Changing a nanobody against an HMA domain-containing protein

The target is an HMA domain-containing protein from Hyphomicrobiales.

Target sequence: MTTDKIEVTIRIDKKEARSLGEVVGDLKLKGLEQVQSHERFMIVNGTVNPDALDALRAVKGVASVRKDVAYKPQAN

Starting nanobody, numbered sequentially along the chain: QVQLQESGGGLVQAGGSLRLSCAVSGSYIIVLRMGWYRQAPGKQREFVASIAITGRTYYRDSVKGRFTISRDNAKNTVYLQMNSLKPEDTAVYYCNAYVLLVLEGDEEYDYWGQGTQVTVSS

Structure prediction before any mutation:
Amino acid sequence: MTTDKIEVTIRIDKKEARSLGEVVGDLKLKGLEQVQSHERFMIVNGTVNPDALDALRAVKGVASVRKDVAYKPQAN
Amino acid sequence: QVQLQESGGGLVQAGGSLRLSCAVSGSYIIVLRMGWYRQAPGKQREFVASIAITGRTYYRDSVKGRFTISRDNAKNTVYLQMNSLKPEDTAVYYCNAYVLLVLEGDEEYDYWGQGTQVTVSS
Repeated sequence: MTTDKIEVTIRIDKKEARSLGEVVGDLKLKGLEQVQSHERFMIVNGTVNPDALDALRAVKGVASVRKDVAYKPQAN
Repeated sequence: QVQLQESGGGLVQAGGSLRLSCAVSGSYIIVLRMGWYRQAPGKQREFVASIAITGRTYYRDSVKGRFTISRDNAKNTVYLQMNSLKPEDTAVYYCNAYVLLVLEGDEEYDYWGQGTQVTVSS
């Protein structure tokens, strides 16, 4: 049984001096996968183990990490 | 303004194929998830397939192996390739998009298309 990963939306602080790519590099080291970067908005989407949420939040330049609304297939 | 444009429905014989498309348009949006639901007359709307912005997919069990969902993030467009169609697949198919409105204080909304008819004859 594999641990279910969750979808997250990460906002990057617009005051951050490092490039989006550098911040994303740190996020990947903390377990962020399937990364989609939206440089114009300073927003990053990806998947992560729920246990790593606080580690993502601690990365320099991260303003917020929120779980995307979970989708559960409707029975039948 | 967020708008969904569906296409690709129609009439097909059992065993045949159809490809549905749905394009999401709007300014300052991120389409977090796109998918398809369907509703046959007299039945509740049911989930068919979804695909997240990351590429992660989910399928209703009865369509696995026959239907393939994909998306083009640059165009905010979702596709449903429906193969080996059966009469029980007959329904109105609705595009669904879960959209983050970037300029609306992190507000997220579900949007729905008007539906496209898929009819599978015996």

All structures and binding changes here come from computation on predicted interfaces, and none has been measured.

1. Modeling suggests that with Tyr28→Leu, Arg56→Asp and Tyr98→Asp the binder loses affinity. Leu28 in CDR1 still rests against target Phe41, but Asp98 in CDR3 gives up target Val69. In CDR2, Arg56 hydrogen-bonds to the backbone of target Lys5, whereas Asp56 bonds to target Gln34 and sits near target Glu7. Repulsion between these acids may explain why binder Thr54 also lets go of Glu7. The starting design remains the incumbent.

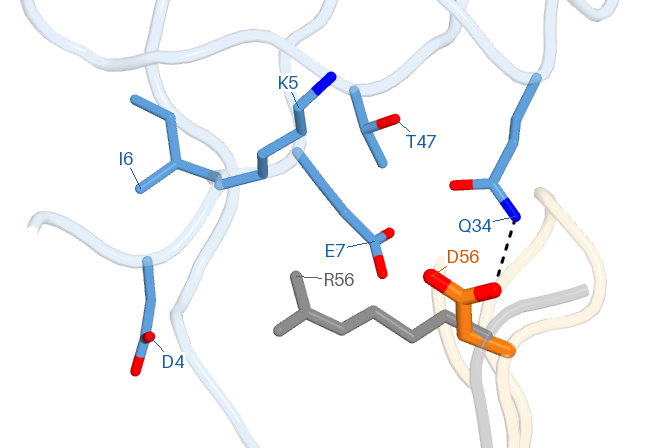
Arg56→Asp near target Lys5, Glu7 and Gln34, with the old side chain gray, the new one orange and target residues blue. Each close-up shows one of several predicted models, with close polar atoms joined by dashes; a bond that most other predictions lack is treated as absent in the text.

2. Ile30→Val with Tyr98→Ile neither helps nor hurts predicted binding. In CDR1, the shorter Val30 keeps target His38 and Phe41 but no longer reaches Ile43, and Ile98 loses target Val69. New CDR3 contacts with target Arg11, Arg66 and the Val69 backbone may compensate. Neither change is kept.

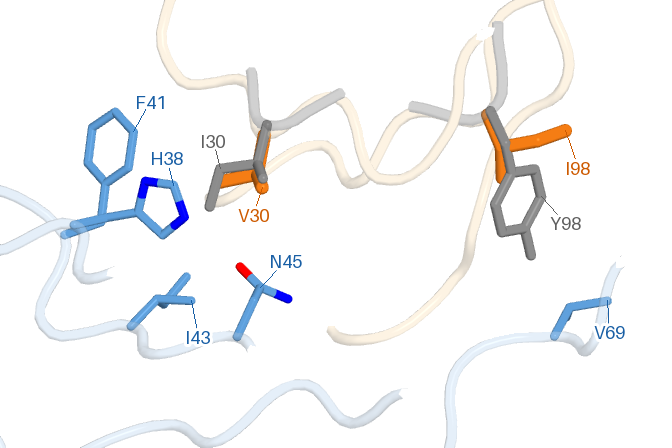
Ile30→Val and Tyr98→Ile, with target His38, Phe41, Ile43 and Val69.

3. Given Arg33→Asn and Arg56→Ser, the binder is expected to bind much less strongly. In the incumbent, Arg33 of CDR1 lies against target Tyr71 and hydrogen-bonds to the Val69 backbone, while Arg56 reaches the target's Lys5 backbone. The short replacements probably cannot span those distances, but the variant has no reliable placement in which to check.

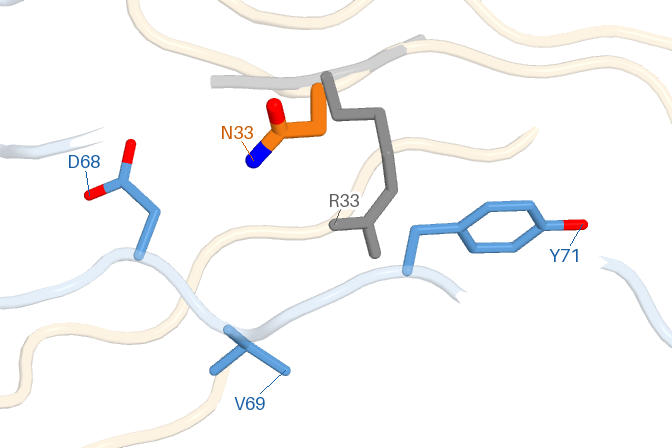
Arg33→Asn laid onto the incumbent's pose, with target Asp68, Val69 and Tyr71.

4. With Ile29→Leu, Ile30→Ser and Tyr98→Leu, the complex is predicted to form far less readily. No convincing binding mode emerges. Binder Ile29 only grazes target Phe41 and Tyr98 meets target Val69, but Ile30 covers the patch formed by target His38, Phe41 and Ile43. A small polar serine would cover it poorly, which makes it my main suspect.

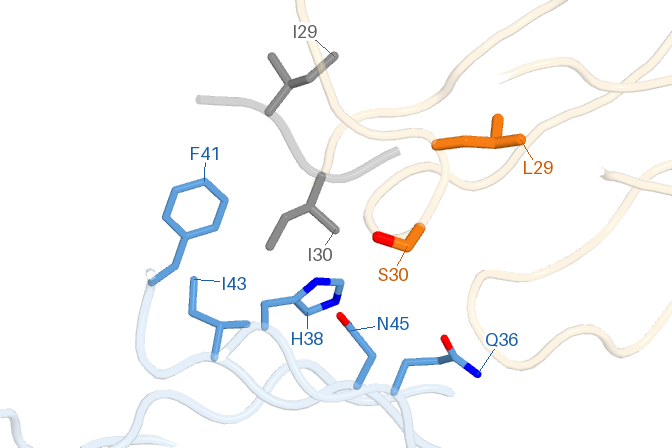
Ile30→Ser and Ile29→Leu laid onto the incumbent's pose, with target His38, Phe41 and Ile43.

5. The model indicates that with Ile53→Val, Tyr58→Glu and Glu108→Gln the binder gains affinity. In CDR2, Val53 keeps target Asn45, and neither residue at 58 makes a lasting contact. Glu108 in CDR3 pairs with target Arg66, but uncomfortably close to target Asp68. Neutral Gln108 trades that salt bridge for hydrogen bonds to the target backbone at Lys67 and Val69, and nestles against Asp68 and Val69. That plausibly drives the gain, though the binder's framework Tyr37 also acquires a bond to the backbone of target Lys72. All three changes enter the new incumbent.

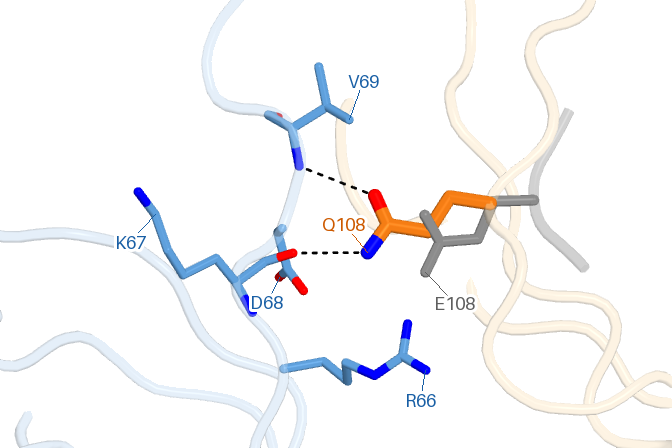
Glu108→Gln beside target Arg66, Lys67, Asp68 and Val69.

6. Val53→Tyr together with Gly105→Arg hurts predicted binding. Tyr53 extends from target Asn45 to Gln36 and Gly46, hydrogen-bonding to the Gly46 backbone. In CDR3, however, Arg105 loses the glycine's backbone bond to target Arg11 and brings positive charge toward Arg11 and Arg66. Binder Tyr37 loses its Lys72 bond too. These costs seem to outweigh the added contacts, and the incumbent stays.

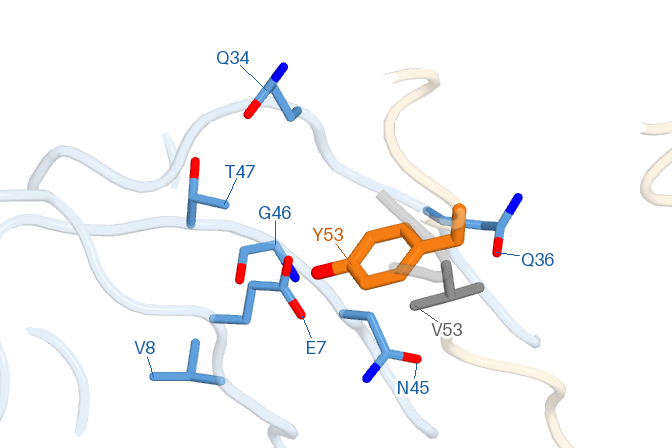
Val53→Tyr among target Gln36, Asn45 and Gly46.

7. With Tyr28→Asp, Tyr98→Gly and Asp110→Pro, the binder should bind less strongly, according to the model. Asp28 exchanges target Phe41 for a salt bridge with Arg40 on the same helix. In CDR3, Gly98 loses target Val69 and Lys72, and Pro110 forfeits a salt bridge to Lys72. The binder shifts, pulling its Ile30 off target Phe41 and Ile43, and the new charge pair apparently cannot make up for this.

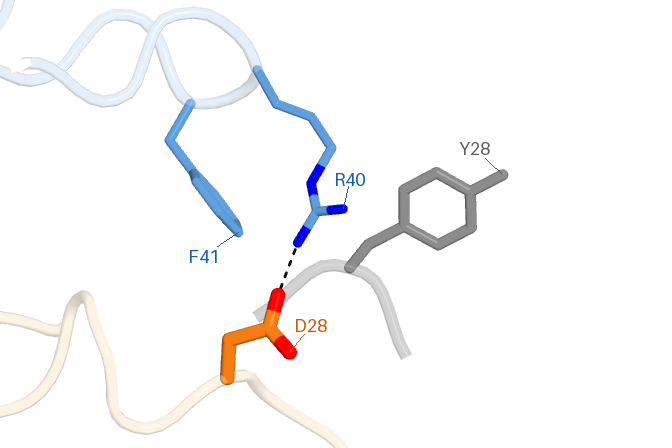
Tyr28→Asp with target Arg40 and Phe41, the old binder laid onto the new pose.

8. After Tyr98→Leu and Glu107→Arg, the complex is expected to form more readily. Leu98 keeps a hydrophobic contact with target Val69 and leaves target Lys72, against which binder Tyr37 now settles. Arg107 in CDR3 merely brushes target Arg66, hardly an attractive pairing, while binder Gln108 adds a hydrogen bond to target Asp68. Leucine may simply fit better, although the contacts do not separate the changes. Both pass into the new incumbent.

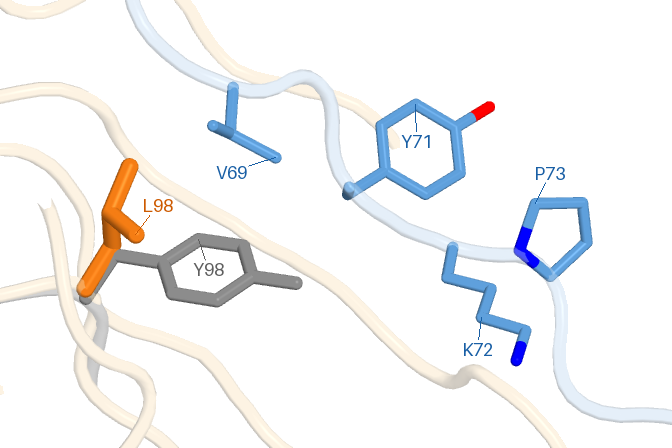
Tyr98→Leu near target Val69, Tyr71 and Lys72.

9. Modeling suggests that with Ile30→His, Arg56→Gln and Leu98→Tyr the binder loses much of its affinity. The variant cannot be placed with confidence. In the incumbent, Arg56 lies along target Lys5, Gln34 and Thr47 and forms a salt bridge with Glu7, a pairing that glutamine cannot offer. His30 makes the partner of target Phe41 and Ile43 more polar, and Tyr98 reverses a change just adopted. Any of these could contribute.

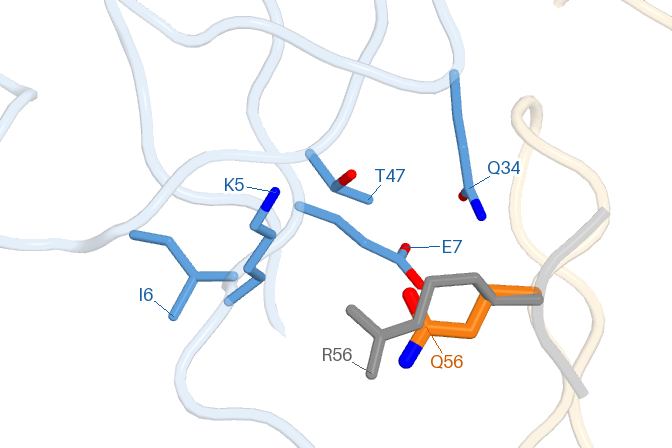
Arg56→Gln with target Lys5, Glu7, Gln34 and Thr47.

10. Leu100→Ser combined with Arg107→Phe badly hurts predicted binding. Leu100 in CDR3 lightly touches target Thr9, Arg11 and Ile43, while serine skims only Arg11. Phe107, like the arginine, just brushes target Arg66. Binder Gln108 loses its bond to the target's Lys67 backbone. These modest differences do not explain so large a drop, though Leu100 might help shape the loop.

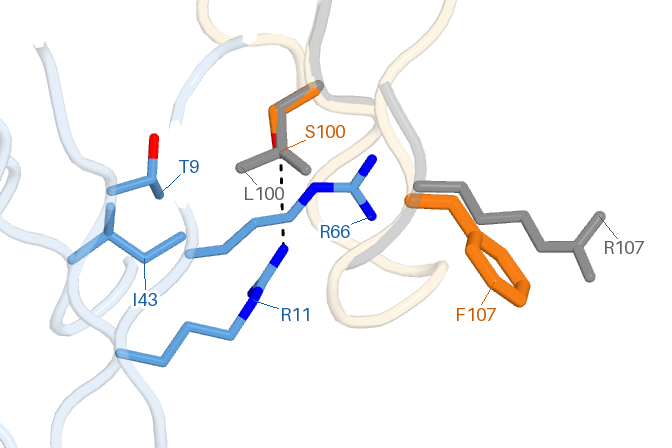
Leu100→Ser and Arg107→Phe, with target Thr9, Arg11, Ile43 and Arg66.

11. Carrying Arg33→Tyr and Val53→Leu, the binder is predicted to bind less strongly. Tyr33 lies against target Glu7, Asp68 and Ala70, abandoning the arginine's Val69 backbone bond and its contact with Tyr71. Leu53 keeps target Asn45 and adds Gln36. I suspect the loss of the arginine, which suits these acidic surroundings better than an aromatic ring does.

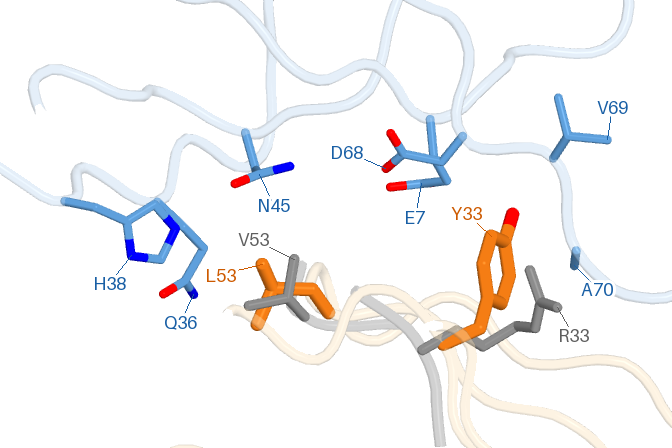
Arg33→Tyr and Val53→Leu, with target Glu7, Gln36, Asn45, Asp68, Val69 and Ala70.

12. If the binder takes Val53→Thr and Leu98→Trp, the modeled complex forms far less readily. Each position keeps its target partner, Asn45 for 53 and Val69 for 98. Binder Tyr37 no longer lies against target Lys72, and Gln108 loses its bond to target Asp68. Tryptophan may crowd this region, or threonine may be too polar, but the contacts leave the size of the loss unexplained.

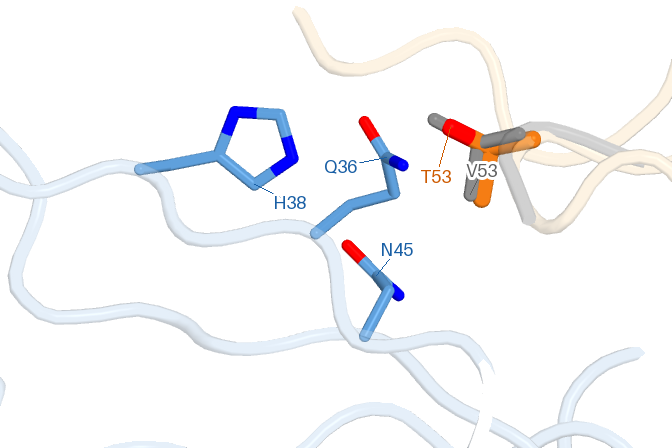
Val53→Thr near target Gln36, His38 and Asn45.

13. The model suggests that with Val53→Ile, Glu58→Asp and Gln108→Arg the binder loses affinity. Ile53 retains target Asn45, while the shorter Asp58 loses a contact that Glu58 now makes with target Tyr71. Arg108 gains a salt bridge to target Asp68 and a hydrogen bond to Thr9, but approaches Arg66 and surrenders the backbone bonds to Lys67 and Val69. With opposite target charges so close together, either charge at 108 seems to meet some repulsion.

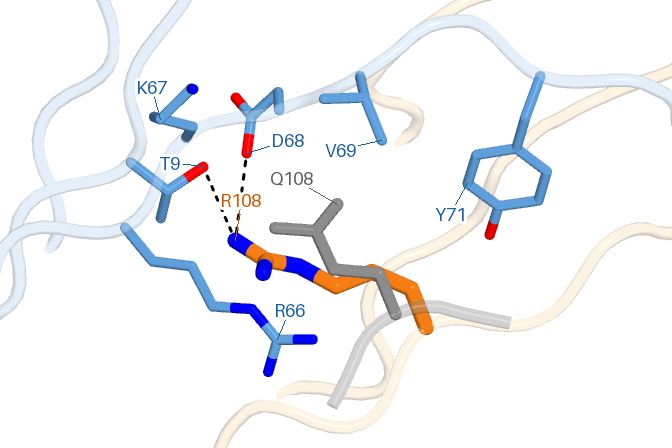
Gln108→Arg among target Thr9, Arg66, Lys67, Asp68 and Val69.

14. Arg56→Thr, Leu100→Trp and Gly105→Trp together hurt predicted binding severely. Thr56 keeps only a hydrogen bond to target Glu7 in place of the arginine's broad contact. Trp100 presses against target Thr9 and Arg11, but Trp105 loses the backbone bond to Arg11, and binder Val102 comes away from target Arg11 and Ile43. The added bulk probably displaces CDR3 just as CDR2 loses its grip.

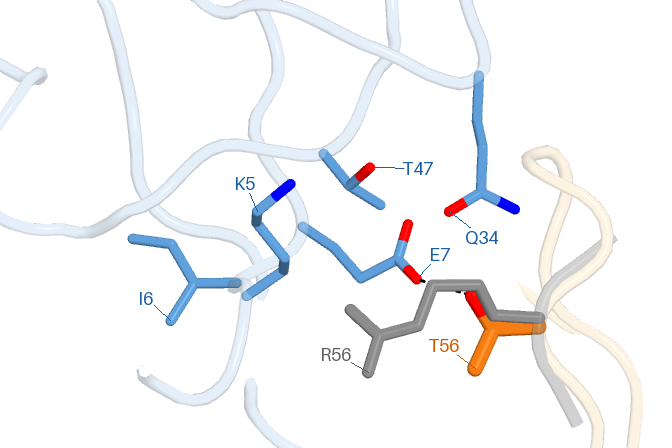
Arg56→Thr with target Lys5, Glu7, Gln34 and Thr47.

15. With Tyr28→Phe and Leu103→Asp, the binder is expected to bind about as strongly as the incumbent. Phe28 meets target Phe41 as the tyrosine does, so the hydroxyl appears dispensable. Position 103 in CDR3 makes no persistent contact as either residue. The incumbent is unchanged.

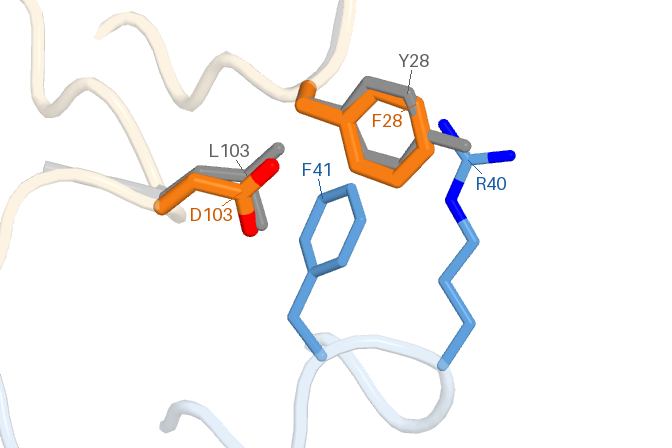
Tyr28→Phe and Leu103→Asp, with target Arg40 and Phe41.

16. When the binder undergoes Tyr28→Phe and Tyr109→Glu, the complex is predicted to form more readily. Phe28 now only skims target Arg40 and Phe41, and neither residue at 109 in CDR3 engages the target steadily. Elsewhere, binder Leu100 settles against target Thr9, and Gly105 makes a backbone bond to target Arg66, while Val102 loses one to target Arg11. Round 15 points toward Glu109, perhaps acting through the loop's conformation, but the contacts offer no direct explanation. Both changes join the new incumbent.

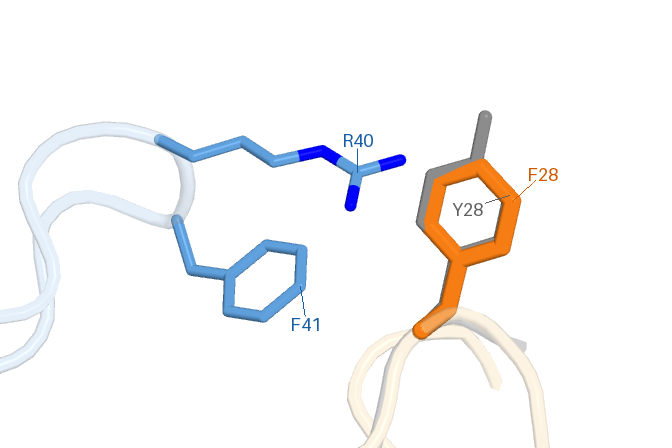
Tyr28→Phe beside target Arg40 and Phe41.

17. Modeling indicates that with Arg33→His, Thr54→Val and Asp106→Glu the binder loses a great deal of affinity. His33 keeps target Tyr71 but bonds to Glu7 instead of the Val69 backbone. Val54 fills the threonine's space without the hydroxyl that bonds to target Glu7. In CDR3, Glu106 preserves the salt bridge to target Arg11 and adds contacts. Binder Arg56 and Gln108 also lose bonds to the target's Lys5 and Lys67 backbone, so a disrupted hydrogen-bond network is the likely cause.

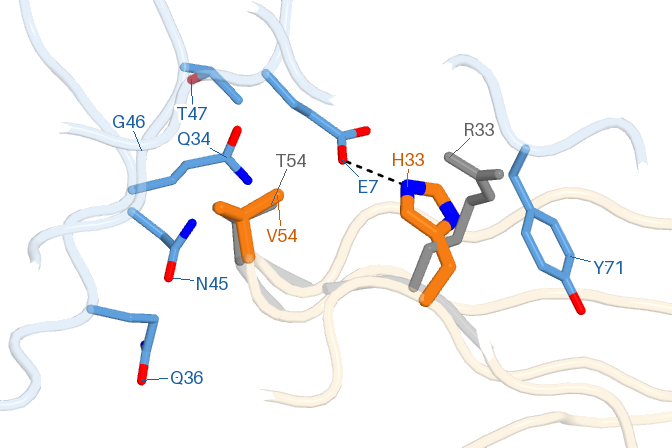
Thr54→Val and Arg33→His, with target Glu7, Gln34, Gly46, Thr47 and Tyr71.

18. Ile29→Trp, Ala52→His and Arg56→Trp greatly hurt predicted binding. Trp29 gains contact with target Phe41 and Ile43, and His52 in CDR2 keeps target Glu7 while bonding to Asp68. Trp56 lies against target Glu7 and Thr47 but loses the Lys5 backbone bond. Binder Thr54 is separated from Glu7, and binder Leu32 from Asp68. The larger side chains seem to make their contacts at their neighbors' expense.

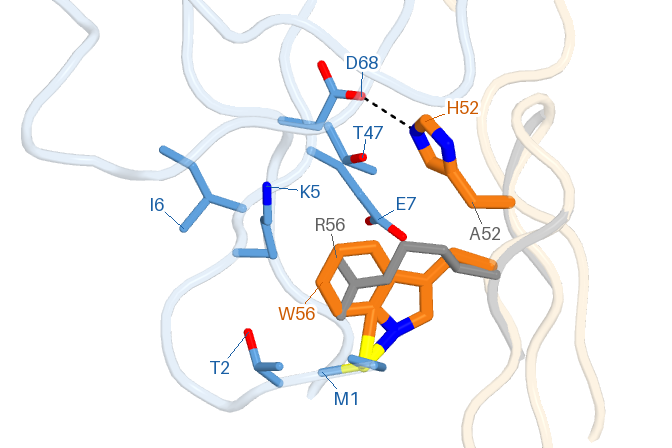
Arg56→Trp and Ala52→His, with target Lys5, Glu7, Thr47 and Asp68.

19. Given Ile30→Lys and Gln108→Leu, the binder is predicted to bind much less strongly. The model finds no dependable arrangement for the pair. Lysine would bring charge to the patch at target His38, Phe41 and Ile43, and leucine's side chain cannot hydrogen-bond to the target backbone at Lys67 and Val69. Either could be costly, and the incumbent stays.

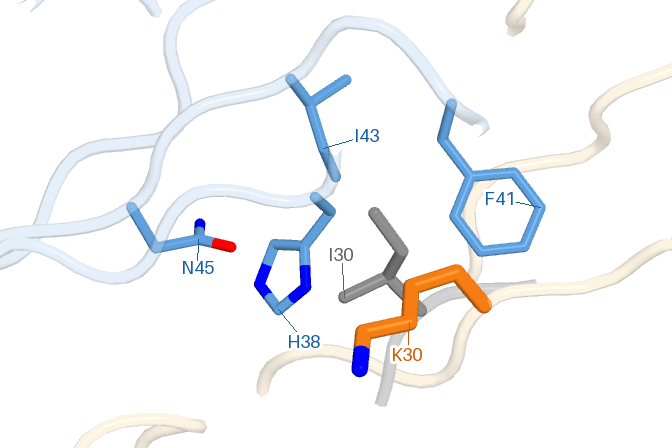
Ile30→Lys with target His38, Phe41 and Ile43.

The best design is the incumbent from round 16, carrying Tyr28→Phe, Ile53→Val, Tyr58→Glu, Tyr98→Leu, Glu107→Arg, Glu108→Gln and Tyr109→Glu. It is predicted to bind far better than the starting design, through a confidently modeled interface.

Final sequence: QVQLQESGGGLVQAGGSLRLSCAVSGSFIIVLRMGWYRQAPGKQREFVASIAVTGRTEYRDSVKGRFTISRDNAKNTVYLQMNSLKPEDTAVYYCNALVLLVLEGDRQEDYWGQGTQVTVSS

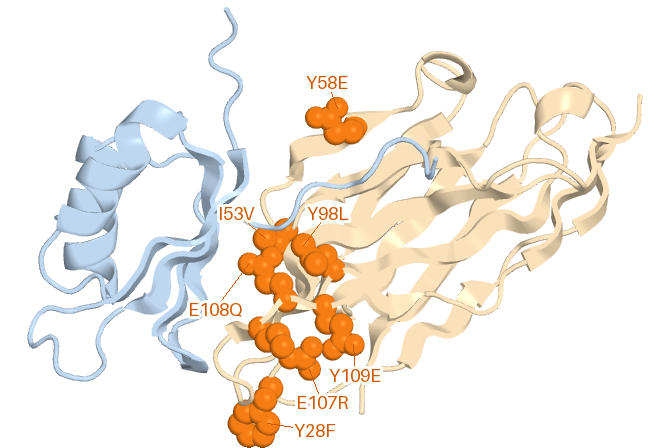
The final complex, with the target pale blue, the binder pale orange and side chains that differ from the start as orange spheres.

Since changes always came in groups, what this target wants has to be inferred. The predictions favor a branched hydrophobic residue at binder position 30, isoleucine or perhaps valine, over the patch of target His38, Phe41 and Ile43, with binder Val102 also against Phe41. Around target Glu7 they favor a small Ala52, the hydroxyl of Thr54 and the long, positive Arg56 reaching the target's Lys5 backbone. A compact Val53 suffices against target Asn45.

Along the target's C-terminal stretch, the predictions favor binder Arg33 and neutral Gln108 bonding to exposed backbone, Leu32 against target Asp68, and a medium-sized Leu98 against target Val69. Framework Tyr37 and Phe47 hold the target's Tyr71 to Pro73 segment. On the neighboring strands, they favor binder Leu100 against target Thr9, an acid at 106 for target Arg11, and Gly105 bonding through its backbone to target Arg66.

The predictions argue against polar or charged residues at binder position 30, replacing Arg33 or Arg56, a charged or purely hydrophobic residue at 108, and large side chains at 52, 98, 100 or 105. Added bulk often makes new contacts here, but repeatedly comes with the loss of existing hydrogen bonds and weaker predicted binding.